The target is a carboxypeptidase regulatory-like domain-containing protein from Pseudomonadota.

Target sequence: MRFPHVSALAGLVTLCAAGMAEAHYPICECHMVEGDTVQCTGGFSDGSKAPGVVLDVIAYDEQVLVKGRLGPDSTLSFPRPAQDFYVLFDAGPGHTVEIEHTAIK

Starting nanobody, numbered sequentially: QVQLVESGGGLVQAGDSLRLSCAASGLTSSPFRMGWFRQAPGREREFVASIRIIDGTTYGTDSVKGRFAISRDNAKNTMYLQMNSLKPEDTAVYYCAARSRVSYYEHPRYWGQGTQVTVSS

Backbone model:
């Protein structure tokens, strides 16, 4: 009788998890790793991976700096460009993510 | 096929405004980005401004910030560059460009023919 909050807390967690399971969309995250290198990881909100999916690195003047595809581990690494750039993750229509260089830390 | 057609260039005086238009046709899908570039005589082509199509975010080079504004009419596949407070150094051929998907792995960049903007002092 001392822990009525445990049942309420479990119910809230279940409701939150159920609500979030309805979304399906592409996810791509990029961050800095050692050696002035960007590492990007692609996938989807349902936890599935995106091996072989296009990951291009494009300067703001639209020069293609890296024409890439995610590896078997759903990642790609590249030296950080000196120019302003964006990363294009493209898994097909309606499944794209664009990441600005300013968001990569 | 894909065509980008610029219009709205001309001869104006310093301090004047112009609006450039870029009409796109023949694209098989919505572009990822559209933008404006310019090339002055004896100089390399340079980035001016771009718009990310999915959410309308805009980017511009420092020399035009506060003076030029890029926008898009989604219904007509037309992009605009509003150029205010024009200076003689803005004199150039202005090119429209688009980044698109044509196949699963190919995202080519298309160019227009260019429109001349001349700003006299």
């Amino acid at each position: 009788m001392r822990f009525p909050h445990v049942s309420a807390l479990a119910g809230l967690v279940t409701l939150c998890a159920a609500g979030m399971a309805e979304a399906h969309y592409p996810i791509c995250e990029c961050h800095m790793v050692e050696g002035d290198t960007v590492q990007c990881t692609g996938g989807f909100s349902d936890g599935s991976k995106a091996p072989g999916v296009v990951l291009d690195v494009i300067a703001y003047d639209e020069q293609v700096l890296v024409k890439g595809r995610l590896g078997p581990d759903s990642t790609l690494s590249f030296p950080r460009p000196a120019q302003d750039f964006y990363v294009l993750f493209d898994a097909g229509p309606g499944h794209t993510v664009e990441i600005e260089h300013t968001a990569i830390k | 096929q894909v065509q980008l057609v610029e219009s709205g260039g001309g001869l104006v005086q310093a301090g004047d405004s112009l609006r450039l238009s870029c009409a796109a046709s023949g694209l098989t899908s919505s572009p990822f980005r559209m933008g404006w570039f310019r090339q002055a005589p004896g100089r390399e082509r340079e980035f001016v401004a771009s718009i990310r199509i999915i959410d309308g975010t805009t980017y511009g080079t420092d020399s035009v910030k506060g003076r030029f504004a890029i926008s898009r009419d989604n219904a007509k596949n037309t992009m605009y560059l509003q150029m205010n407070s024009l200076k003689p150094e803005d004199t150039a051929v202005y090119y429209c460009a688009a980044r698109s998907r044509v196949s699963y792995y190919e995202h080519p960049r298309y160019w227009g023919q260019g429109t001349q903007v001349t700003v006299s002092s």

Every structure and every effect on binding that follows was computed, not measured.

## Variant 1: positions 101, 102 and 107

We began in the binder's CDR3, with Arg101→Ser, Val102→Thr and His107→Asn. For this variant, the predicted affinity improved. Ser101 traded a salt bridge with the target's Asp90 for hydrogen bonds to Asp90 and the Gly92 backbone. Asn107 kept histidine's bond to Asp90 and added one to the target's Asp56, while Thr102 only grazed the surface. Compact polar groups may suit these aspartates, though no replacement can take sole credit. All three were carried forward as the running best.

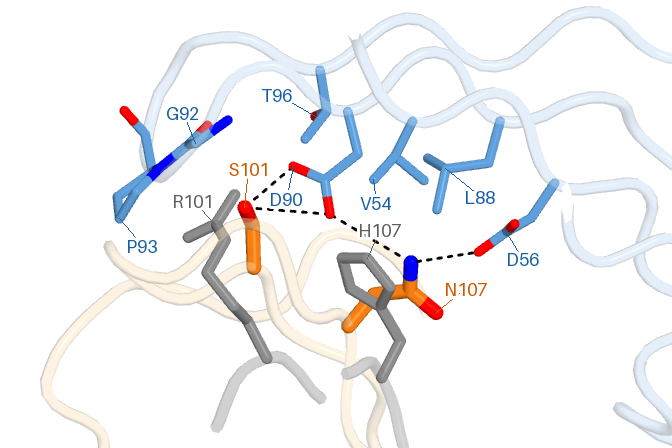
His107→Asn and Arg101→Ser near the target's Asp56, Asp90 and Gly92, with old side chains gray, new ones orange and target residues blue. The close-ups each come from a single predicted structure, whose polar contacts are dashed; only those that persist from model to model count as bonds in the text.

## Variant 2: positions 29, 33 and 109

Next came Ser29→Ile and Arg33→Val in CDR1, with Arg109→Lys in CDR3. The predicted affinity came out far behind the running best, and no reliable pose emerged. Valine could not reproduce Arg33's salt bridges to the target's Glu98 and Glu100, a plausible cause, but the other replacements may have contributed.

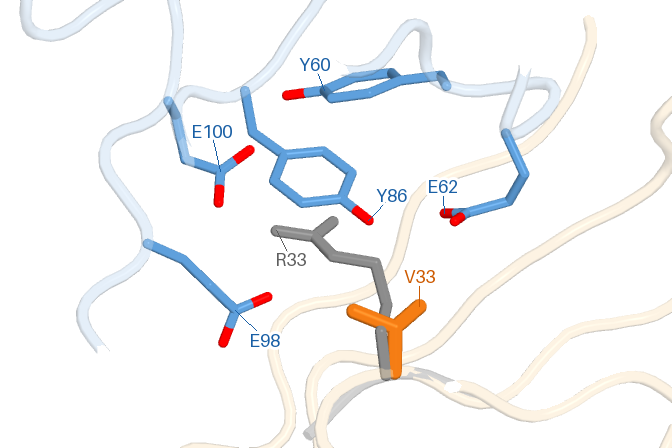
Arg33→Val, laid onto the earlier pose, near the target's Glu98 and Glu100.

## Variant 3: position 32

So, Phe32→Asn in CDR1 versus the running best: the variant was predicted to bind much more weakly. The ring had lain against the target's Leu88 and Glu98, whereas asparagine reached only Thr96. A small amide is probably poor cover for leucine's nonpolar surface.

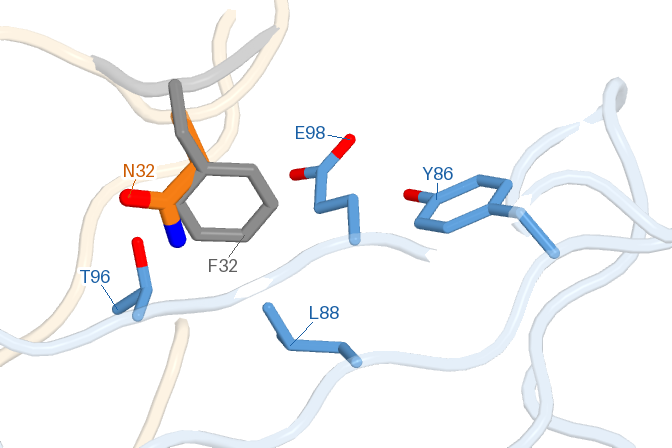
Phe32→Asn near the target's Leu88, Thr96 and Glu98.

## Variant 4: positions 32, 59 and 109

In the calculations, Phe32→His, Tyr59→Lys in CDR2 and Arg109→Asn together appeared to compromise binding severely. His32 kept the target's Leu88 but lost Glu98. Lys59 dropped tyrosine's hydrogen bond to the target's Glu100, and Asn109 lost arginine's bonds to the backbone of Asp61 and Glu62. We cannot divide the cost among them.

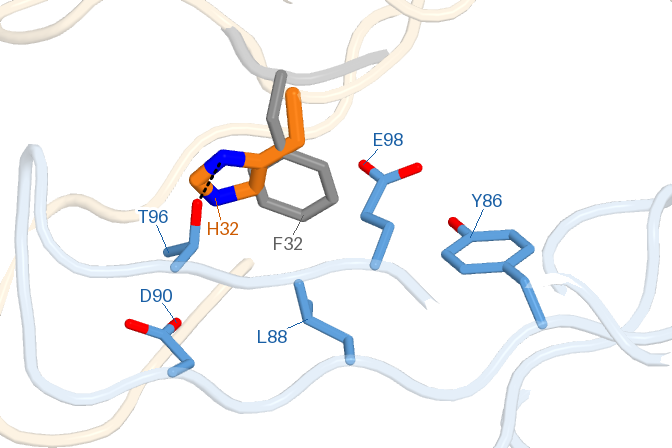
Phe32→His near the target's Leu88 and Glu98.

## Variant 5: positions 33, 52 and 103

With Arg33→Tyr, Arg52→Lys in CDR2 and Ser103→Val in CDR3, the predicted affinity declined steeply. The binder adopted a different pose: Tyr33 hydrogen-bonded to the target's Glu62, Lys52 paired with Asp84, and Val103 made only glancing contact. Both arginines had formed salt bridges with the target's Glu100, so the original pose may have lost its anchor.

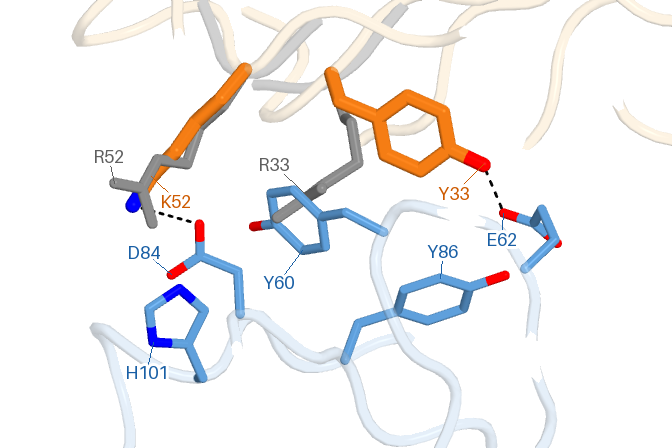
Arg33→Tyr and Arg52→Lys near the target's Tyr60, Glu62 and Asp84, with the old binder laid onto the new pose.

## Variant 6: positions 99, 101 and 103

Back in CDR3, Arg99→Lys, Ser101→Met and Ser103→Glu left the computed affinity far behind the running best. The binder could not be placed with confidence. Arg99 had gripped the target's Glu62 by both side chain and backbone, which lysine may struggle to copy. Met101 removed a hydroxyl, and Glu103 brought negative charge toward an acidic face. Any of these could have mattered.

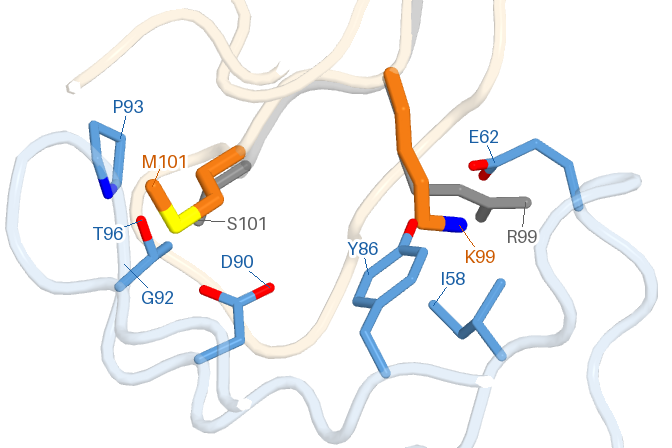
Ser101→Met and Arg99→Lys, laid onto the earlier pose, near the target's Ile58, Glu62 and Asp90.

## Variant 7: position 105

Then Tyr105→Gly in CDR3 versus the running best: they were predicted to bind about the same. Tyrosine had rested on the target's Ala91 and Gly92, while glycine merely brushed Val54, Arg69 and Asp90. This large ring apparently contributed little. The running best kept it.

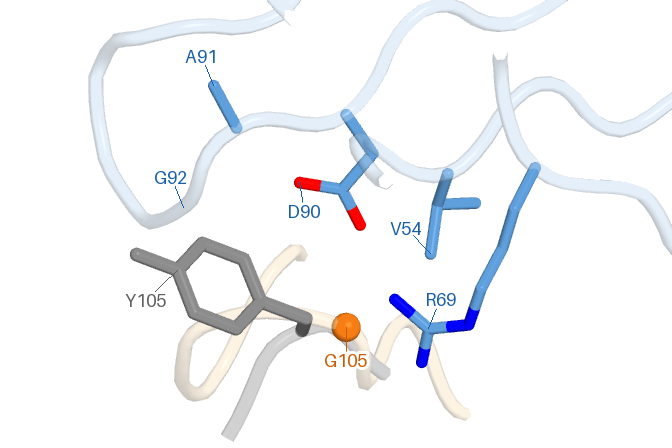
Tyr105→Gly near the target's Val54, Arg69, Ala91 and Gly92.

## Variant 8: position 33

In the modelling, Arg33→Met appeared to compromise binding badly, and no dependable pose remained. Methionine is long and flexible like arginine, but uncharged. With this position isolated, we can infer that reach is insufficient, and that the salt bridges to the target's Glu98 and Glu100 matter.

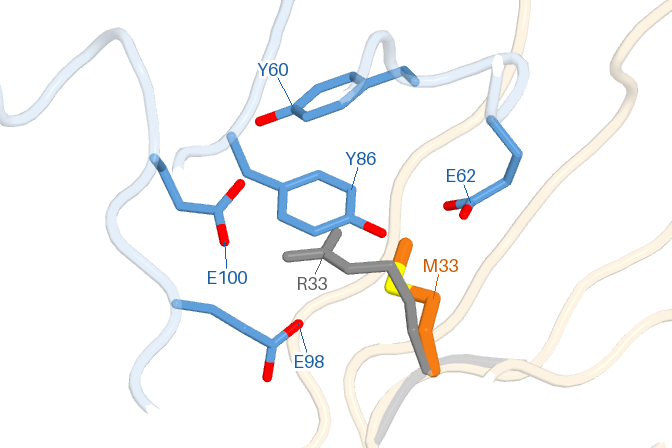
Arg33→Met, laid onto the earlier pose, near the target's Tyr86, Glu98 and Glu100.

## Variant 9: position 101

For Ser101→Met alone, the predicted affinity fell sharply. Methionine settled against the target's Leu88, Asp90 and Thr96, but serine's hydrogen bonds disappeared, and the binder's Ser29 left the target's Pro93. Covering Asp90 without offering its carboxylate a polar partner was probably costly.

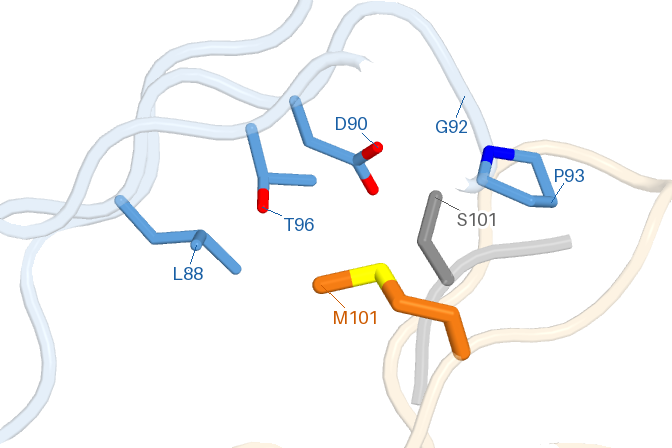
Ser101→Met near the target's Leu88, Asp90 and Thr96.

## Variant 10: position 101

The modelled affinity of Ser101→Phe came out far behind the running best. The ring met the same target residues as methionine had, again without serine's hydrogen bonds. The starting design had held a long arginine here, paired with the target's Asp90, so missing polarity seems a likelier explanation than size alone.

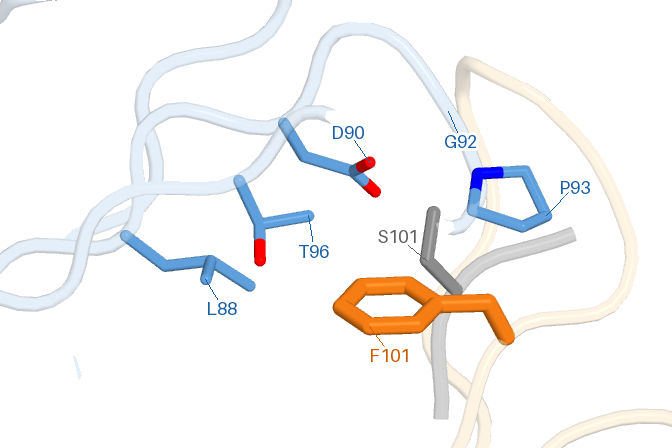
Ser101→Phe near the target's Leu88, Asp90 and Thr96.

## Variant 11: positions 52, 99 and 103

Now Arg52→Asn, Arg99→Asn and Ser103→Arg versus the running best: the variant was predicted to bind more weakly. The pose shifted, and the asparagines made hydrogen bonds where the arginines had made salt bridges, at the target's Glu100 and Glu62. Arg103 gained a salt bridge to the target's Asp56 but sat near its like-charged Arg69. The new pairing apparently could not offset the losses.

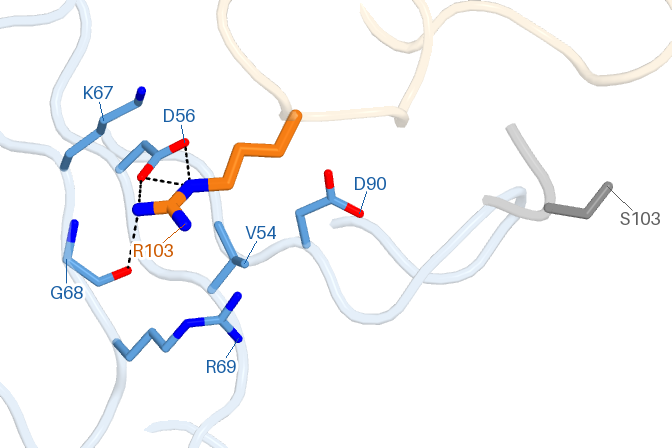
Ser103→Arg near the target's Asp56, Lys67 and Arg69, with the old binder laid onto the new pose.

## Variant 12: position 29

By prediction, Ser29→Tyr in CDR1 appeared to be neutral. Both side chains leaned on the target's Pro93. Aromatic rings often stack well on proline, but this one found no additional partner, and serine stayed.

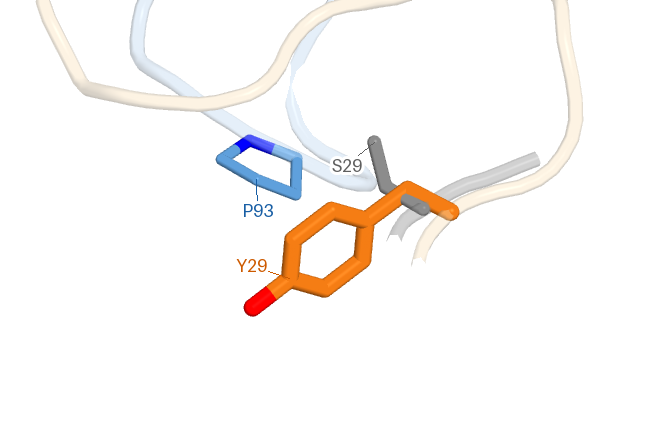
Ser29→Tyr beside the target's Pro93.

## Variant 13: position 33

For Arg33→Tyr alone, the predicted affinity dropped heavily, with no trustworthy pose. Tyrosine can donate a hydrogen bond, but cannot balance the charge of the target's Glu98 and Glu100. Every uncharged residue tried here fared poorly, which suggests a need for positive charge.

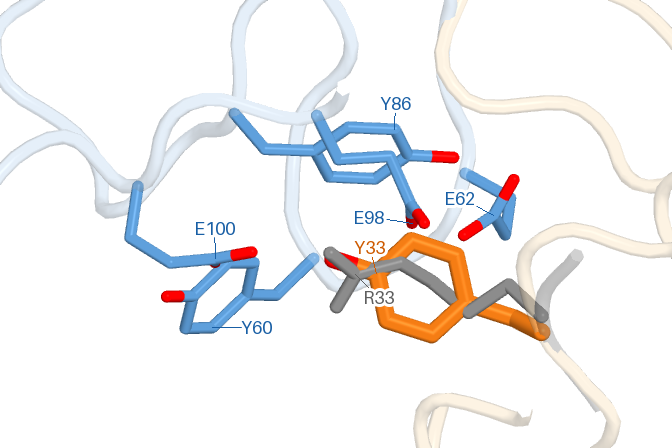
Arg33→Tyr, laid onto the earlier pose, near the target's Glu98 and Glu100.

## Variant 14: position 109

The predicted affinity of Arg109→Leu in CDR3 came out ahead of the running best. Leucine still nestled against the target's Glu62, but gave up arginine's hydrogen bonds to the backbone of Asp61 and Glu62. Those bonds were evidently dispensable, though the contacts do not explain the gain. Leu109 was carried forward into the new running best.

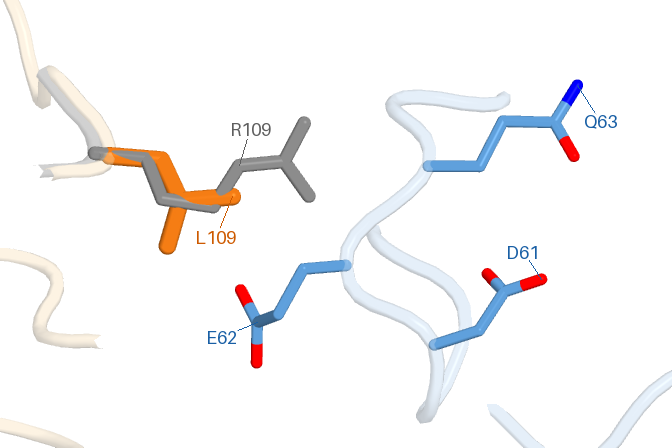
Arg109→Leu near the target's Asp61 and Glu62.

## Variant 15: positions 32, 57 and 105

So, Phe32→Asn, Thr57→Asn in CDR2 and Tyr105→Gly versus the running best: weaker binding was predicted. Asn32 hydrogen-bonded to the target's Thr96 but lost Leu88 and Glu98, and the binder's Tyr59 let go of the target's Glu100. Positions 57 and 105 had little or no contact, before or after. The earlier single replacements make Phe32→Asn the likeliest cause.

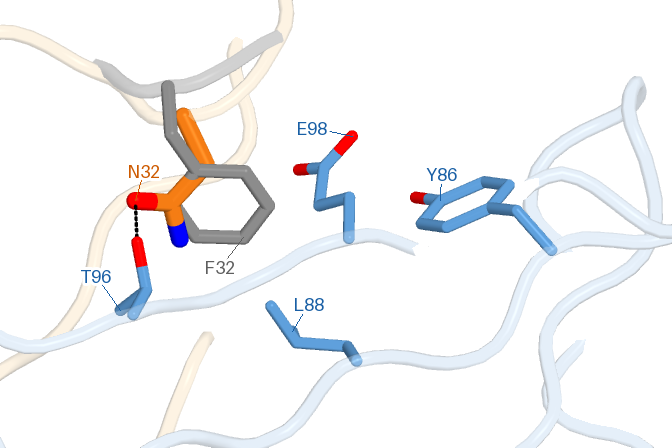
Phe32→Asn near the target's Leu88, Thr96 and Glu98.

## Variant 16: position 106

In the calculations, Glu106→Asp in CDR3 appeared to make little difference. Either acid only skimmed the target's Asp90, so shortening the side chain while keeping its charge probably changed little. Glutamate stayed.

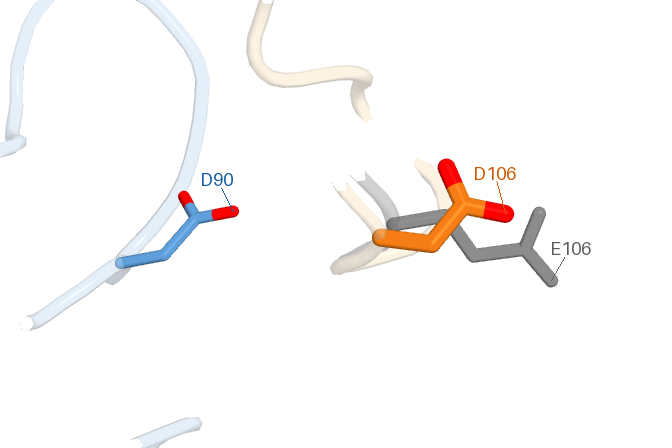
Glu106→Asp near the target's Asp90.

## Variant 17: position 100

For Ser100→Ala in CDR3, the predicted affinity held steady, and serine was retained. Neither residue had a lasting target contact. The neighbouring Ser101 lost its bond to the target's Gly92 backbone, hinting that its bond to Asp90 was the more important one.

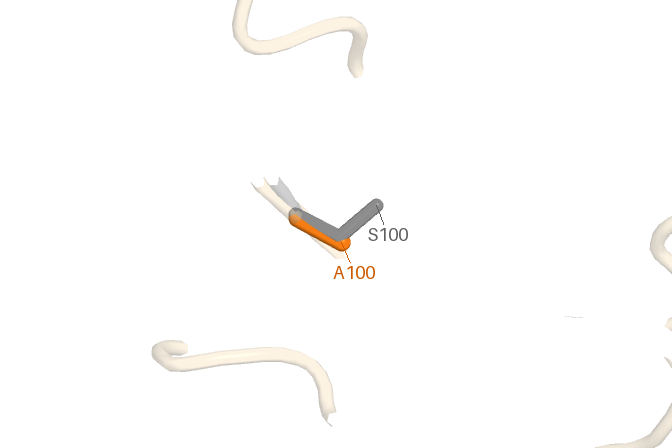
Ser100→Ala, with no target residue close enough to draw.

## Variant 18: position 57

The computed affinity of Thr57→Asn alone came out about even with the running best. Neither side chain consistently touched the target, so there was presumably little to gain or lose. Threonine remained.

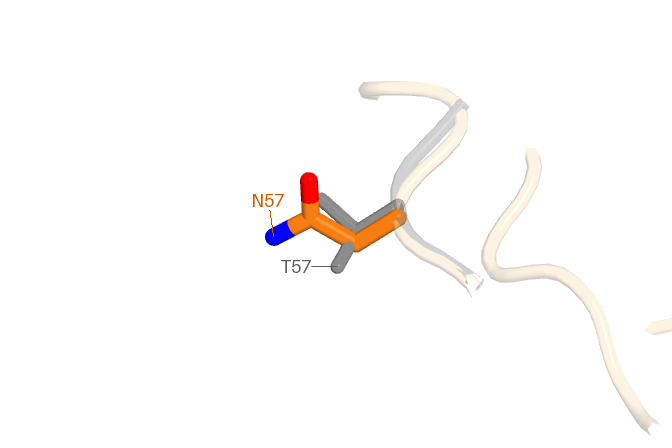
Thr57→Asn, with no target residue near enough to show.

## Variant 19: position 52

And Arg52→His versus the running best: the variant was predicted to bind far more weakly. Histidine, shorter and mostly uncharged, hydrogen-bonded to the target's Glu98 but lost the salt bridge to Glu100. The binder's Arg33 also lost its salt bridge to Glu98, suggesting that the arginines worked as one network.

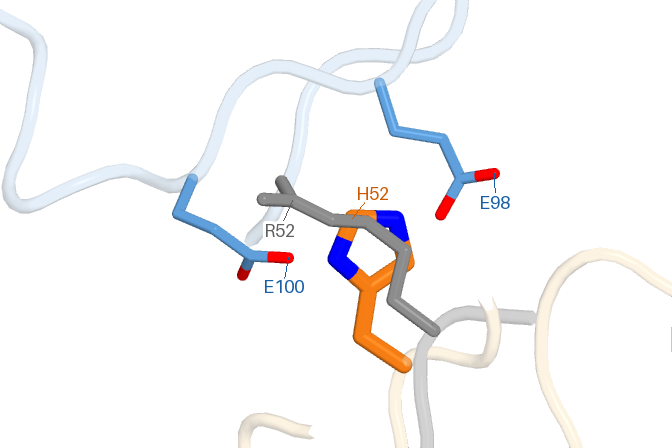
Arg52→His near the target's Glu98 and Glu100.

## The overall best

The best design was variant 14, carrying Arg101→Ser, Val102→Thr, His107→Asn and Arg109→Leu. It had a confidently modelled interface and was predicted to bind far better than the start.

Final sequence: QVQLVESGGGLVQAGDSLRLSCAASGLTSSPFRMGWFRQAPGREREFVASIRIIDGTTYGTDSVKGRFAISRDNAKNTMYLQMNSLKPEDTAVYYCAARSSTSYYENPLYWGQGTQVTVSS

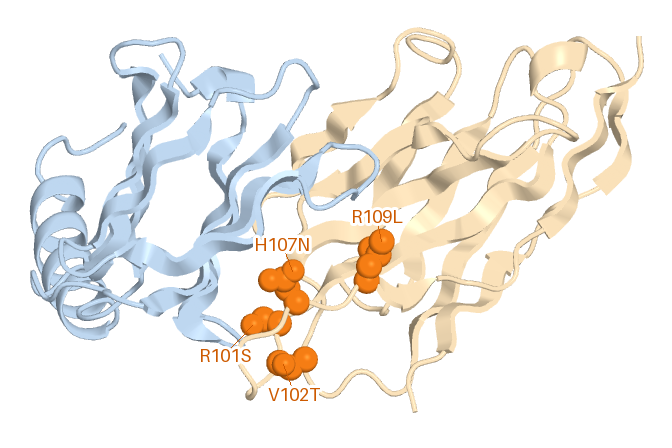
The final complex, with the target pale blue, the binder pale orange and side chains that differ from the start as orange spheres.

## What this target wants

The predictions favor arginines at binder positions 33 and 52, facing the target's Glu98 and Glu100, and phenylalanine at 32, covering Leu88. They favor hydrogen-bonding side chains toward the target's Asp90 and Asp56, supplied here by Ser101 and Asn107, and leucine over arginine at binder position 109.

The binder's Tyr59 and Arg99, meeting the target's Glu100 and Glu62, look worth keeping, though neither was replaced alone. Its framework Phe37 and Phe47 rested on the target's loop from Tyr60 to Glu62 and went untested. Binder positions 29, 57, 100, 105 and 106 each tolerated a replacement on its own.

Above all, the predictions argue against removing the charge at binder position 33 or 52, trading the ring at 32 for a small polar group, or putting nonpolar bulk at 101.